The target was a YkgJ family cysteine cluster protein from Thermodesulfobacteriota.

Target sequence: MHLTALVKQLQDIYDDFEKAVSGYKAFAVCRAGCAFCCTTVGNVDITTLEGMVIRNHLLTLPQKHRLRLKKALDANRRAKTPGALVPCPFLAADQTCAVYAVRPFSCRRLYSVKTCSADGPVLHREAAVLSETAVAALQRLDNTGYSGHISHILQLLDMPRFRKLYLSGGFDPPEIMEFGKAHGIVINRFTAFGKPLPTIPTQCPGETT

Starting antibody Fv, numbered sequentially along each chain: VH: QVQLQESGAEVMKPGASVKISCKATGYLFEFFFMEWVKQRPGHGLEWIGEILPKPGITYYNEKFKGKATFTADTSSNTAYMQLSSLTSEDSAVYYCARLRSSGGYWGQGTTLTVSS VL: DIELTQSPATLSVTPGDSVSLSCRASQSISNDLHWYQQKSHESPRLLIKYATTLLSGIPSRFSGSGSGTDFTLSINSVETEDFGMYFCQQGKSRPYTFGGGTKLEIK

A model of the two together, with the target as the first chain:
Amino acid sequence: MHLTALVKQLQDIYDDFEKAVSGYKAFAVCRAGCAFCCTTVGNVDITTLEGMVIRNHLLTLPQKHRLRLKKALDANRRAKTPGALVPCPFLAADQTCAVYAVRPFSCRRLYSVKTCSADGPVLHREAAVLSETAVAALQRLDNTGYSGHISHILQLLDMPRFRKLYLSGGFDPPEIMEFGKAHGIVINRFTAFGKPLPTIPTQCPGETT
Amino acid sequence: QVQLQESGAEVMKPGASVKISCKATGYLFEFFFMEWVKQRPGHGLEWIGEILPKPGITYYNEKFKGKATFTADTSSNTAYMQLSSLTSEDSAVYYCARLRSSGGYWGQGTTLTVSS
Amino acid sequence: DIELTQSPATLSVTPGDSVSLSCRASQSISNDLHWYQQKSHESPRLLIKYATTLLSGIPSRFSGSGSGTDFTLSINSVETEDFGMYFCQQGKSRPYTFGGGTKLEIK
């Protein structure tokens, strides 16, 4: 597995998405310091490839910082029950994202053309279609990997046996079957085109025309 | 490795239509925008527009709306540009390209000559 | 539309000279500016992406700088293979646009 080459292609997918939606983003009301999505949407789903990018970034942080984030991730997993909206483990007390520079696509695709309410962000219809295409591309790129909630994907990547197999390009779904069923992990290779990861709850339909 | 192979040169009469193809290999064709660019001597490079092959989303430079039409065949990894109602101003070299990806990949160019 | 103005239109130099090519945008494009070389009868070749990132396989005598509206391509000690056309291109917003080009020619 050529992780560096895959990360370059992952970045290409991000860049193509950002260019495609730039016109719609010009009408977004989001501002720096807003953490509404990090607290209210509650579900940050990622691929294992994105998880490796985040994990490698965390390894560059001071040890005290890493330990604090590890505790936040553990607490997040314990609080995460089916349907529960639990704040993102990377949201700092000052309302900043601890992994902003390497944030996954689930966070990059979130724009709102109206002030967010209990219904969540409001996305332009074309941006929602483009985001579905990008998720499909990410899962095709990471075709020996998996997708699920950020806390559980990072937990999976912390298991040395799984990580070693994944980085070697190995693909053995039975090895993680119990973990996957328990935590809603999907197999990227078997996701249908146009049926990507769970994303924004239905309360935010993405229709703004 | 990414490669873009365009169809061969065309000589056309005014008022006709032409379809230029671009066969792509070495990447996930259906998930990335394909760009089309026009080059005339003395006029530099002009972006005509782009297509995202799946689900077939297109964006056109306003200058070329009604002139150019993009399609794509994901089963053959081939993008197409049709130019209609040809005039001498359509005589140019036409490129397919990937302008957003690392590496900047371009087809070899298709020369179109429109003359009576 | 974002206009890109390249200057000068022509640079006549001898091999070994160092040169700077300018690209100026009509509004801020952050770092979304890319430099291409085009030799006669060839497709454009990407040299630098995102203002400063040199592509693999491009000689280190090429470098890029700038952000916002003002961008520069520098060639340190021009070689005979460097003569040709140079274009800048913005990818910030549709329609994507190219500069008019700078011809680098032998003096």

All structures and outcomes here were computed, and none was measured.

Round 1 combined heavy-chain G103L with light-chain D32K/K92P/Y96W, and predicted affinity decreased. Light-chain D32 had formed a salt bridge with target K19, while the other three positions had made little or no contact. The variant could not be placed reliably, so repulsion between the new lysine and target K19 was only a plausible explanation. The starting design remained the baseline.

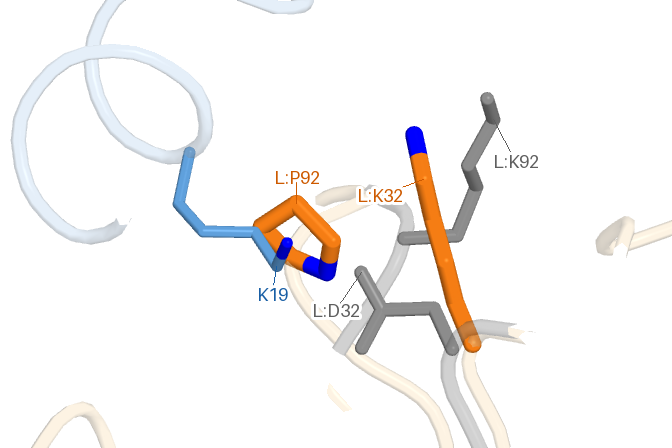
Light-chain K92P/D32K overlaid on the earlier pose near target K19, with old side chains gray, new ones orange and target residues blue. Throughout, dashed lines are the polar contacts of just the one model drawn; the text follows the consensus of the predictions, so the two can differ.

In round 2, heavy-chain K54Y/Y59W was predicted to strengthen binding. The tyrosine lay against target F193, as the lysine had. Heavy-chain Y59 had brushed target Y24, E126 and L130, and the tryptophan brushed only Y24. These contacts did not explain the gain. Both substitutions entered the baseline.

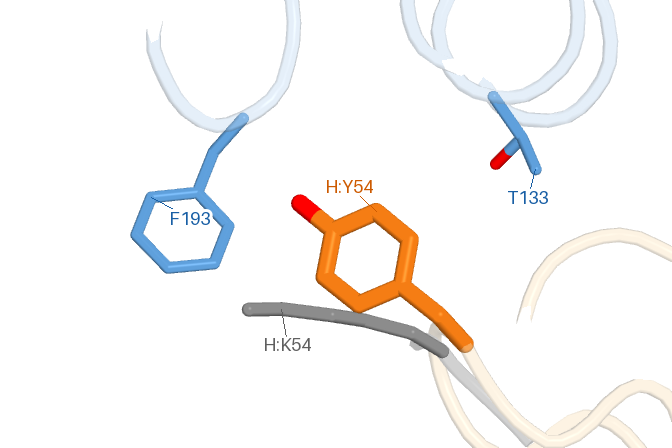
Heavy-chain K54Y with target T133 and F193.

Round 3 tried heavy-chain E30L/F31M, and the modelled interface deteriorated sharply. The glutamate had paired with target R140, and the phenylalanine had rested against target A136, A137 and R140. No dependable pose emerged. Leucine cannot form a salt bridge, which may have contributed, and the pair was dropped.

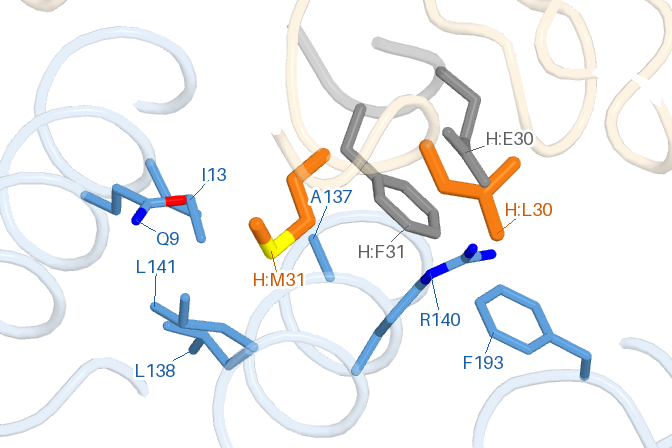
Heavy-chain E30L/F31M with target A137, R140, L141 and F193.

Heavy-chain Y27F/L28Y/Y54H/Y105A, in round 4, was predicted to diminish binding greatly. Heavy-chain L28 had lain against target R140 and L141, and heavy-chain Y54 against target F193, whereas the other two had no steady contact. Disturbing those two packing sites was a possible cause, but the variant's placement was too uncertain to tell. The baseline stood.

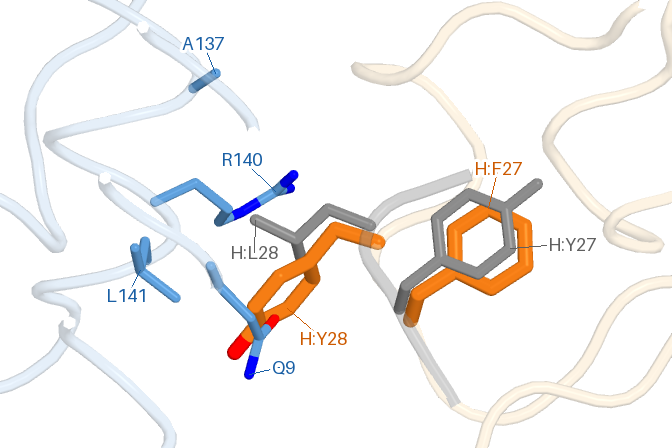
Heavy-chain Y27F/L28Y with target Q9, A137, R140 and L141.

Round 5 joined heavy-chain F31P/F32L/L52I to light-chain S93E, and predicted affinity increased greatly. The binder shifted on the target. Heavy-chain P31 kept only target A137 among the phenylalanine's partners, and heavy-chain L32 retained target D12, I13 and D16. Heavy-chain I52 settled against target A20 and L130, where leucine had only grazed L130 and T133. Light-chain position 93 made no lasting contact either way.

Elsewhere, heavy-chain L28 gained target A137, and heavy-chain F33 gained target D16 and K19. Smaller side chains and proline's constrained backbone may have seated CDR-H1 better against the target helices, though no substitution was tested alone. All four were carried into the baseline.

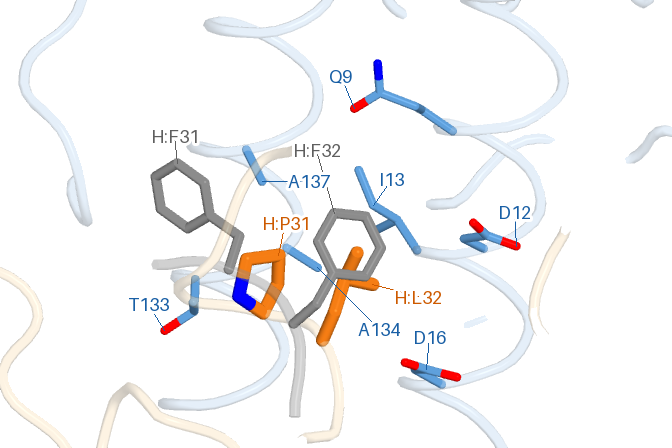
Heavy-chain F31P/F32L with target D12, I13, D16 and A137.

For heavy-chain P31Y/L32Y/W59F/R98Y in round 6, the predicted effect was strongly negative. Heavy-chain R98 had formed salt bridges with target D12 and D16, and heavy-chain W59 had leaned on target A20. No trustworthy pose was found. Losing the positive charge and crowding two rings into CDR-H1 were both possible causes, and the set was discarded.

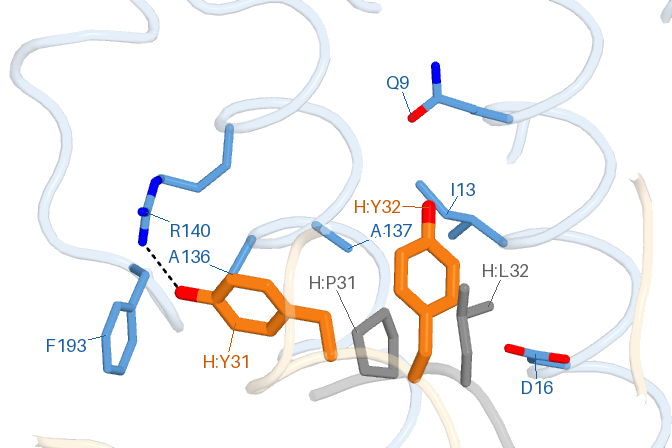
Heavy-chain P31Y/L32Y with target I13, D16, A137 and R140.

Round 7, heavy-chain L28W/R98N, was predicted to weaken binding severely. The leucine had fitted against target A137, R140 and L141, where tryptophan may have been too large. Neutral asparagine could not replace the arginine's salt bridges to target D12 and D16. With no reliable pose, neither explanation could be checked, and the baseline was kept.

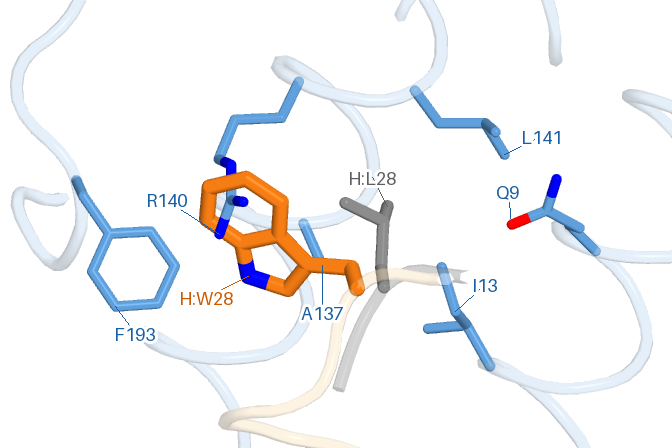
Heavy-chain L28W overlaid on the earlier pose, with target A137, R140 and L141.

With heavy-chain G26T/F33N in round 8, the modelled interface deteriorated greatly. The phenylalanine had contacted target D16, K19 and A20 and hydrogen-bonded to D16 through its backbone; asparagine held no steady contact. The binder moved, and heavy-chain position 26 grazed target K181 instead of Q9. Heavy-chain L28, E30 and L32 lost target A137, F193 and D12, respectively. The ring may therefore have anchored the loop. Neither substitution was kept.

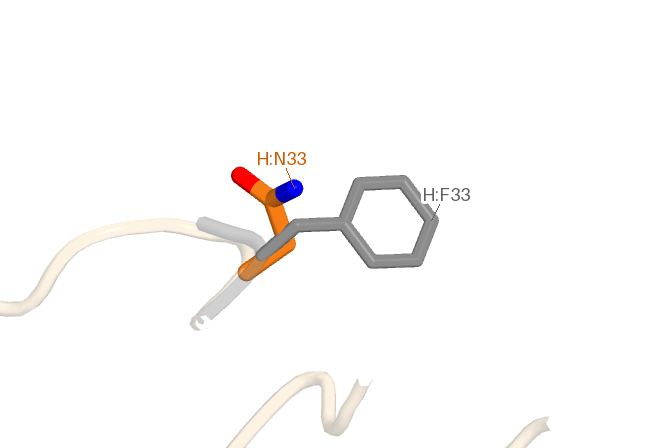
Heavy-chain F33N, with the old binder overlaid on the new pose and no target residue near enough to draw.

Round 9 tested heavy-chain P31F/F33K/R98N with light-chain G91Y, and predicted affinity decreased steeply. Heavy-chain F31 reached target A136, A137, R140 and F193, and light-chain Y91 added packing to its backbone hydrogen bond with target K19. Heavy-chain L28 and R100 also gained contacts.

However, heavy-chain K33 held only target D16, heavy-chain N98 made neither salt bridge, and heavy-chain L32, I52 and Y54 lost target D16, L130 and T133, respectively. The new contacts apparently could not offset these losses, and the baseline was unchanged.

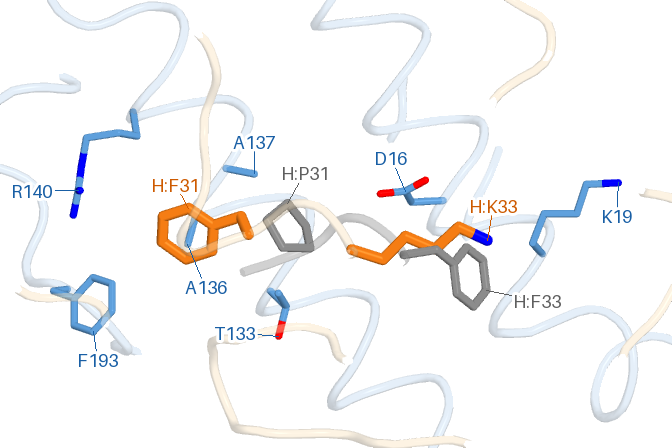
Heavy-chain P31F/F33K with target D16, K19, A137 and R140.

In round 10, heavy-chain P31L with light-chain D32S was predicted to diminish binding sharply. The leucine added target A136, R140 and F193 to the proline's contact with A137, but the serine gave up the salt bridge to target K19. The pose changed, parting heavy-chain L32, I52 and P55 from target D12, L130 and V129, respectively. Either substitution could have driven the movement, and both were dropped.

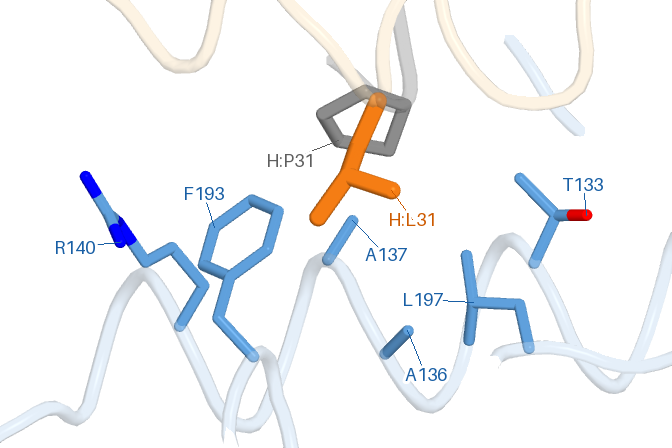
Heavy-chain P31L, with the old binder overlaid on the new pose near target A136, A137, R140 and F193.

Round 11 paired heavy-chain P31R with light-chain Y96F, and the predicted effect was again strongly negative. The proline had sat against target A137, while the tyrosine had only skimmed target K19. The variant had no well-defined pose. A long, positive side chain may have fitted poorly near target R140. The baseline held.

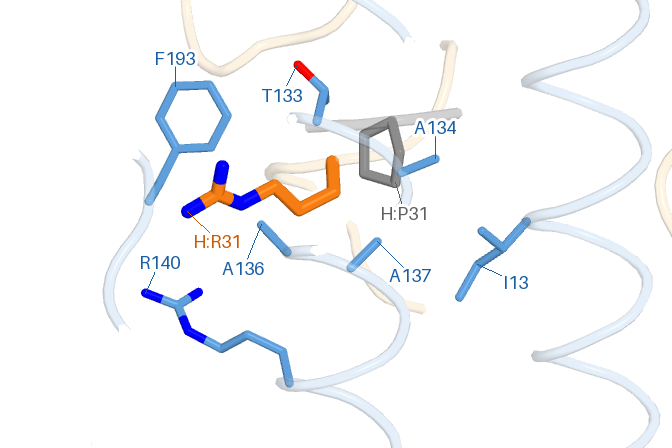
Heavy-chain P31R with target T133, A137 and R140.

Heavy-chain L32I/R100I, in round 12, was predicted to weaken binding greatly. Heavy-chain I32 kept the leucine's contacts with target D12, I13 and D16. Replacing heavy-chain R100 removed a like charge beside target K19, which the isoleucine scarcely reached. Heavy-chain S101 gained a hydrogen bond to target D16, but heavy-chain R98 lost its salt bridge there. That indirect loss may have outweighed any relief from repulsion, and the pair was set aside.

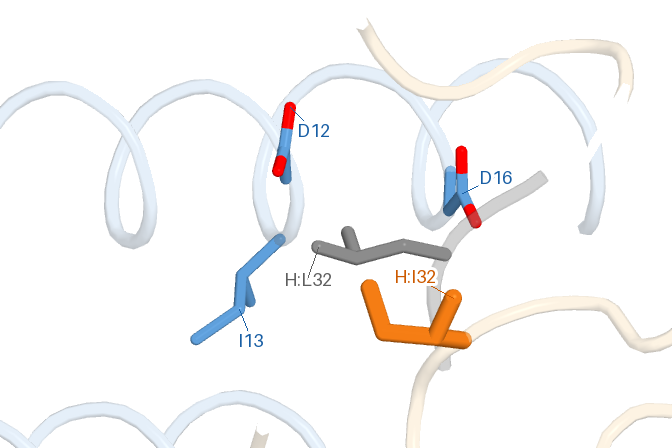
Heavy-chain L32I with target D12, I13 and D16.

Round 13 introduced heavy-chain P31F/Y54K/I57S/W59Y, and predicted affinity decreased. The phenylalanine spread over target T133, A136, A137 and R140, but CDR-H2 loosened. Heavy-chain K54 and Y59 made only glancing contacts, and heavy-chain S57 and I52 no longer packed against target L130. Heavy-chain E30 also lost target F193, and light-chain D32 its salt bridge to target K19. Wider contact at one position seemed not to repay losses elsewhere, and the baseline stayed.

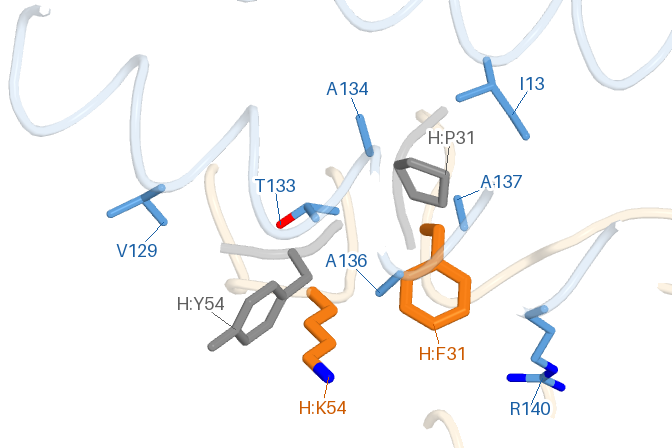
Heavy-chain P31F/Y54K with target T133, A136, A137 and R140.

With heavy-chain L28F and light-chain Y50N in round 14, the modelled interface deteriorated. The phenylalanine kept target R140 and L141 but lost A137, while light-chain position 50 had no steady contact before or after. Heavy-chain P31 gained target T133, and heavy-chain L32 lost target D12. The ring may have nudged CDR-H1, although an indirect light-chain effect remained possible. Neither substitution was retained.

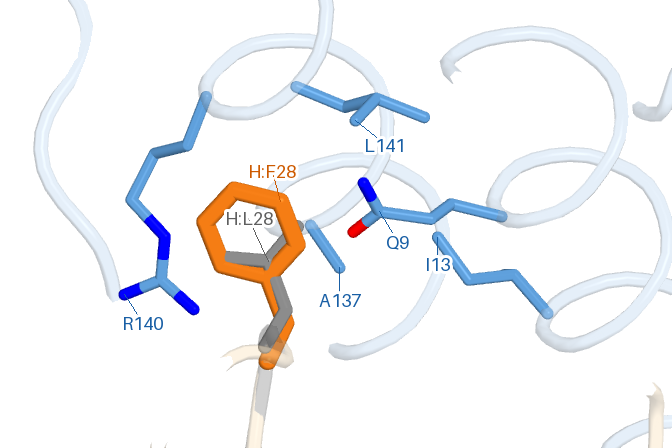
Heavy-chain L28F with target A137, R140 and L141.

The best design was the round 5 baseline, carrying heavy-chain F31P/F32L/L52I/K54Y/Y59W and light-chain S93E. Its predicted affinity increased greatly over the start, and its interface was modelled with moderate confidence.

Final design: VH: QVQLQESGAEVMKPGASVKISCKATGYLFEPLFMEWVKQRPGHGLEWIGEIIPYPGITWYNEKFKGKATFTADTSSNTAYMQLSSLTSEDSAVYYCARLRSSGGYWGQGTTLTVSS VL: DIELTQSPATLSVTPGDSVSLSCRASQSISNDLHWYQQKSHESPRLLIKYATTLLSGIPSRFSGSGSGTDFTLSINSVETEDFGMYFCQQGKERPYTFGGGTKLEIK

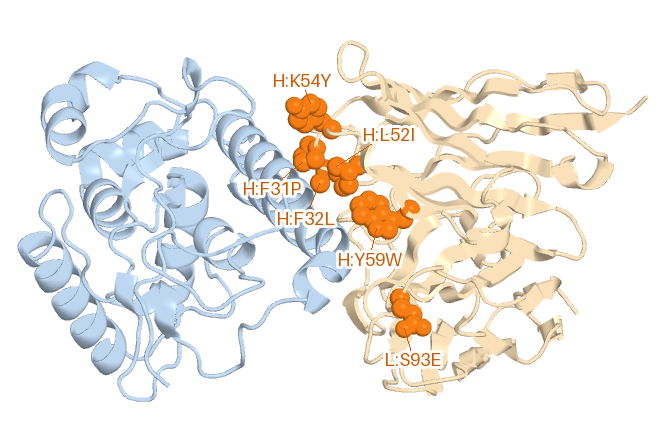
The whole final complex, with the target pale blue, the binder pale orange and side chains that differ from the start as orange spheres.

Overall, the predictions favored complementary charges at three sites: heavy-chain R98 against target D12 and D16, heavy-chain E30 against target R140, and light-chain D32 against target K19. They also favored compact nonpolar side chains in CDR-H1, with heavy-chain L28 and P31 at target A137 and heavy-chain L32 at target I13, beside an aromatic heavy-chain F33 over target D16, K19 and A20. In CDR-H2, the preferred design placed branched heavy-chain I52 and I57 on target L130, and aromatic heavy-chain Y54 and W59 on target T133 and A20.

The predictions disfavored variants that removed those salt bridges, replaced heavy-chain F33 with a polar residue, or enlarged heavy-chain L28, P31 or L32, even when the larger residue touched more of the target. Because substitutions always came in groups, each positional preference was an inference. The favored designs kept the packing and the charge pairs intact together.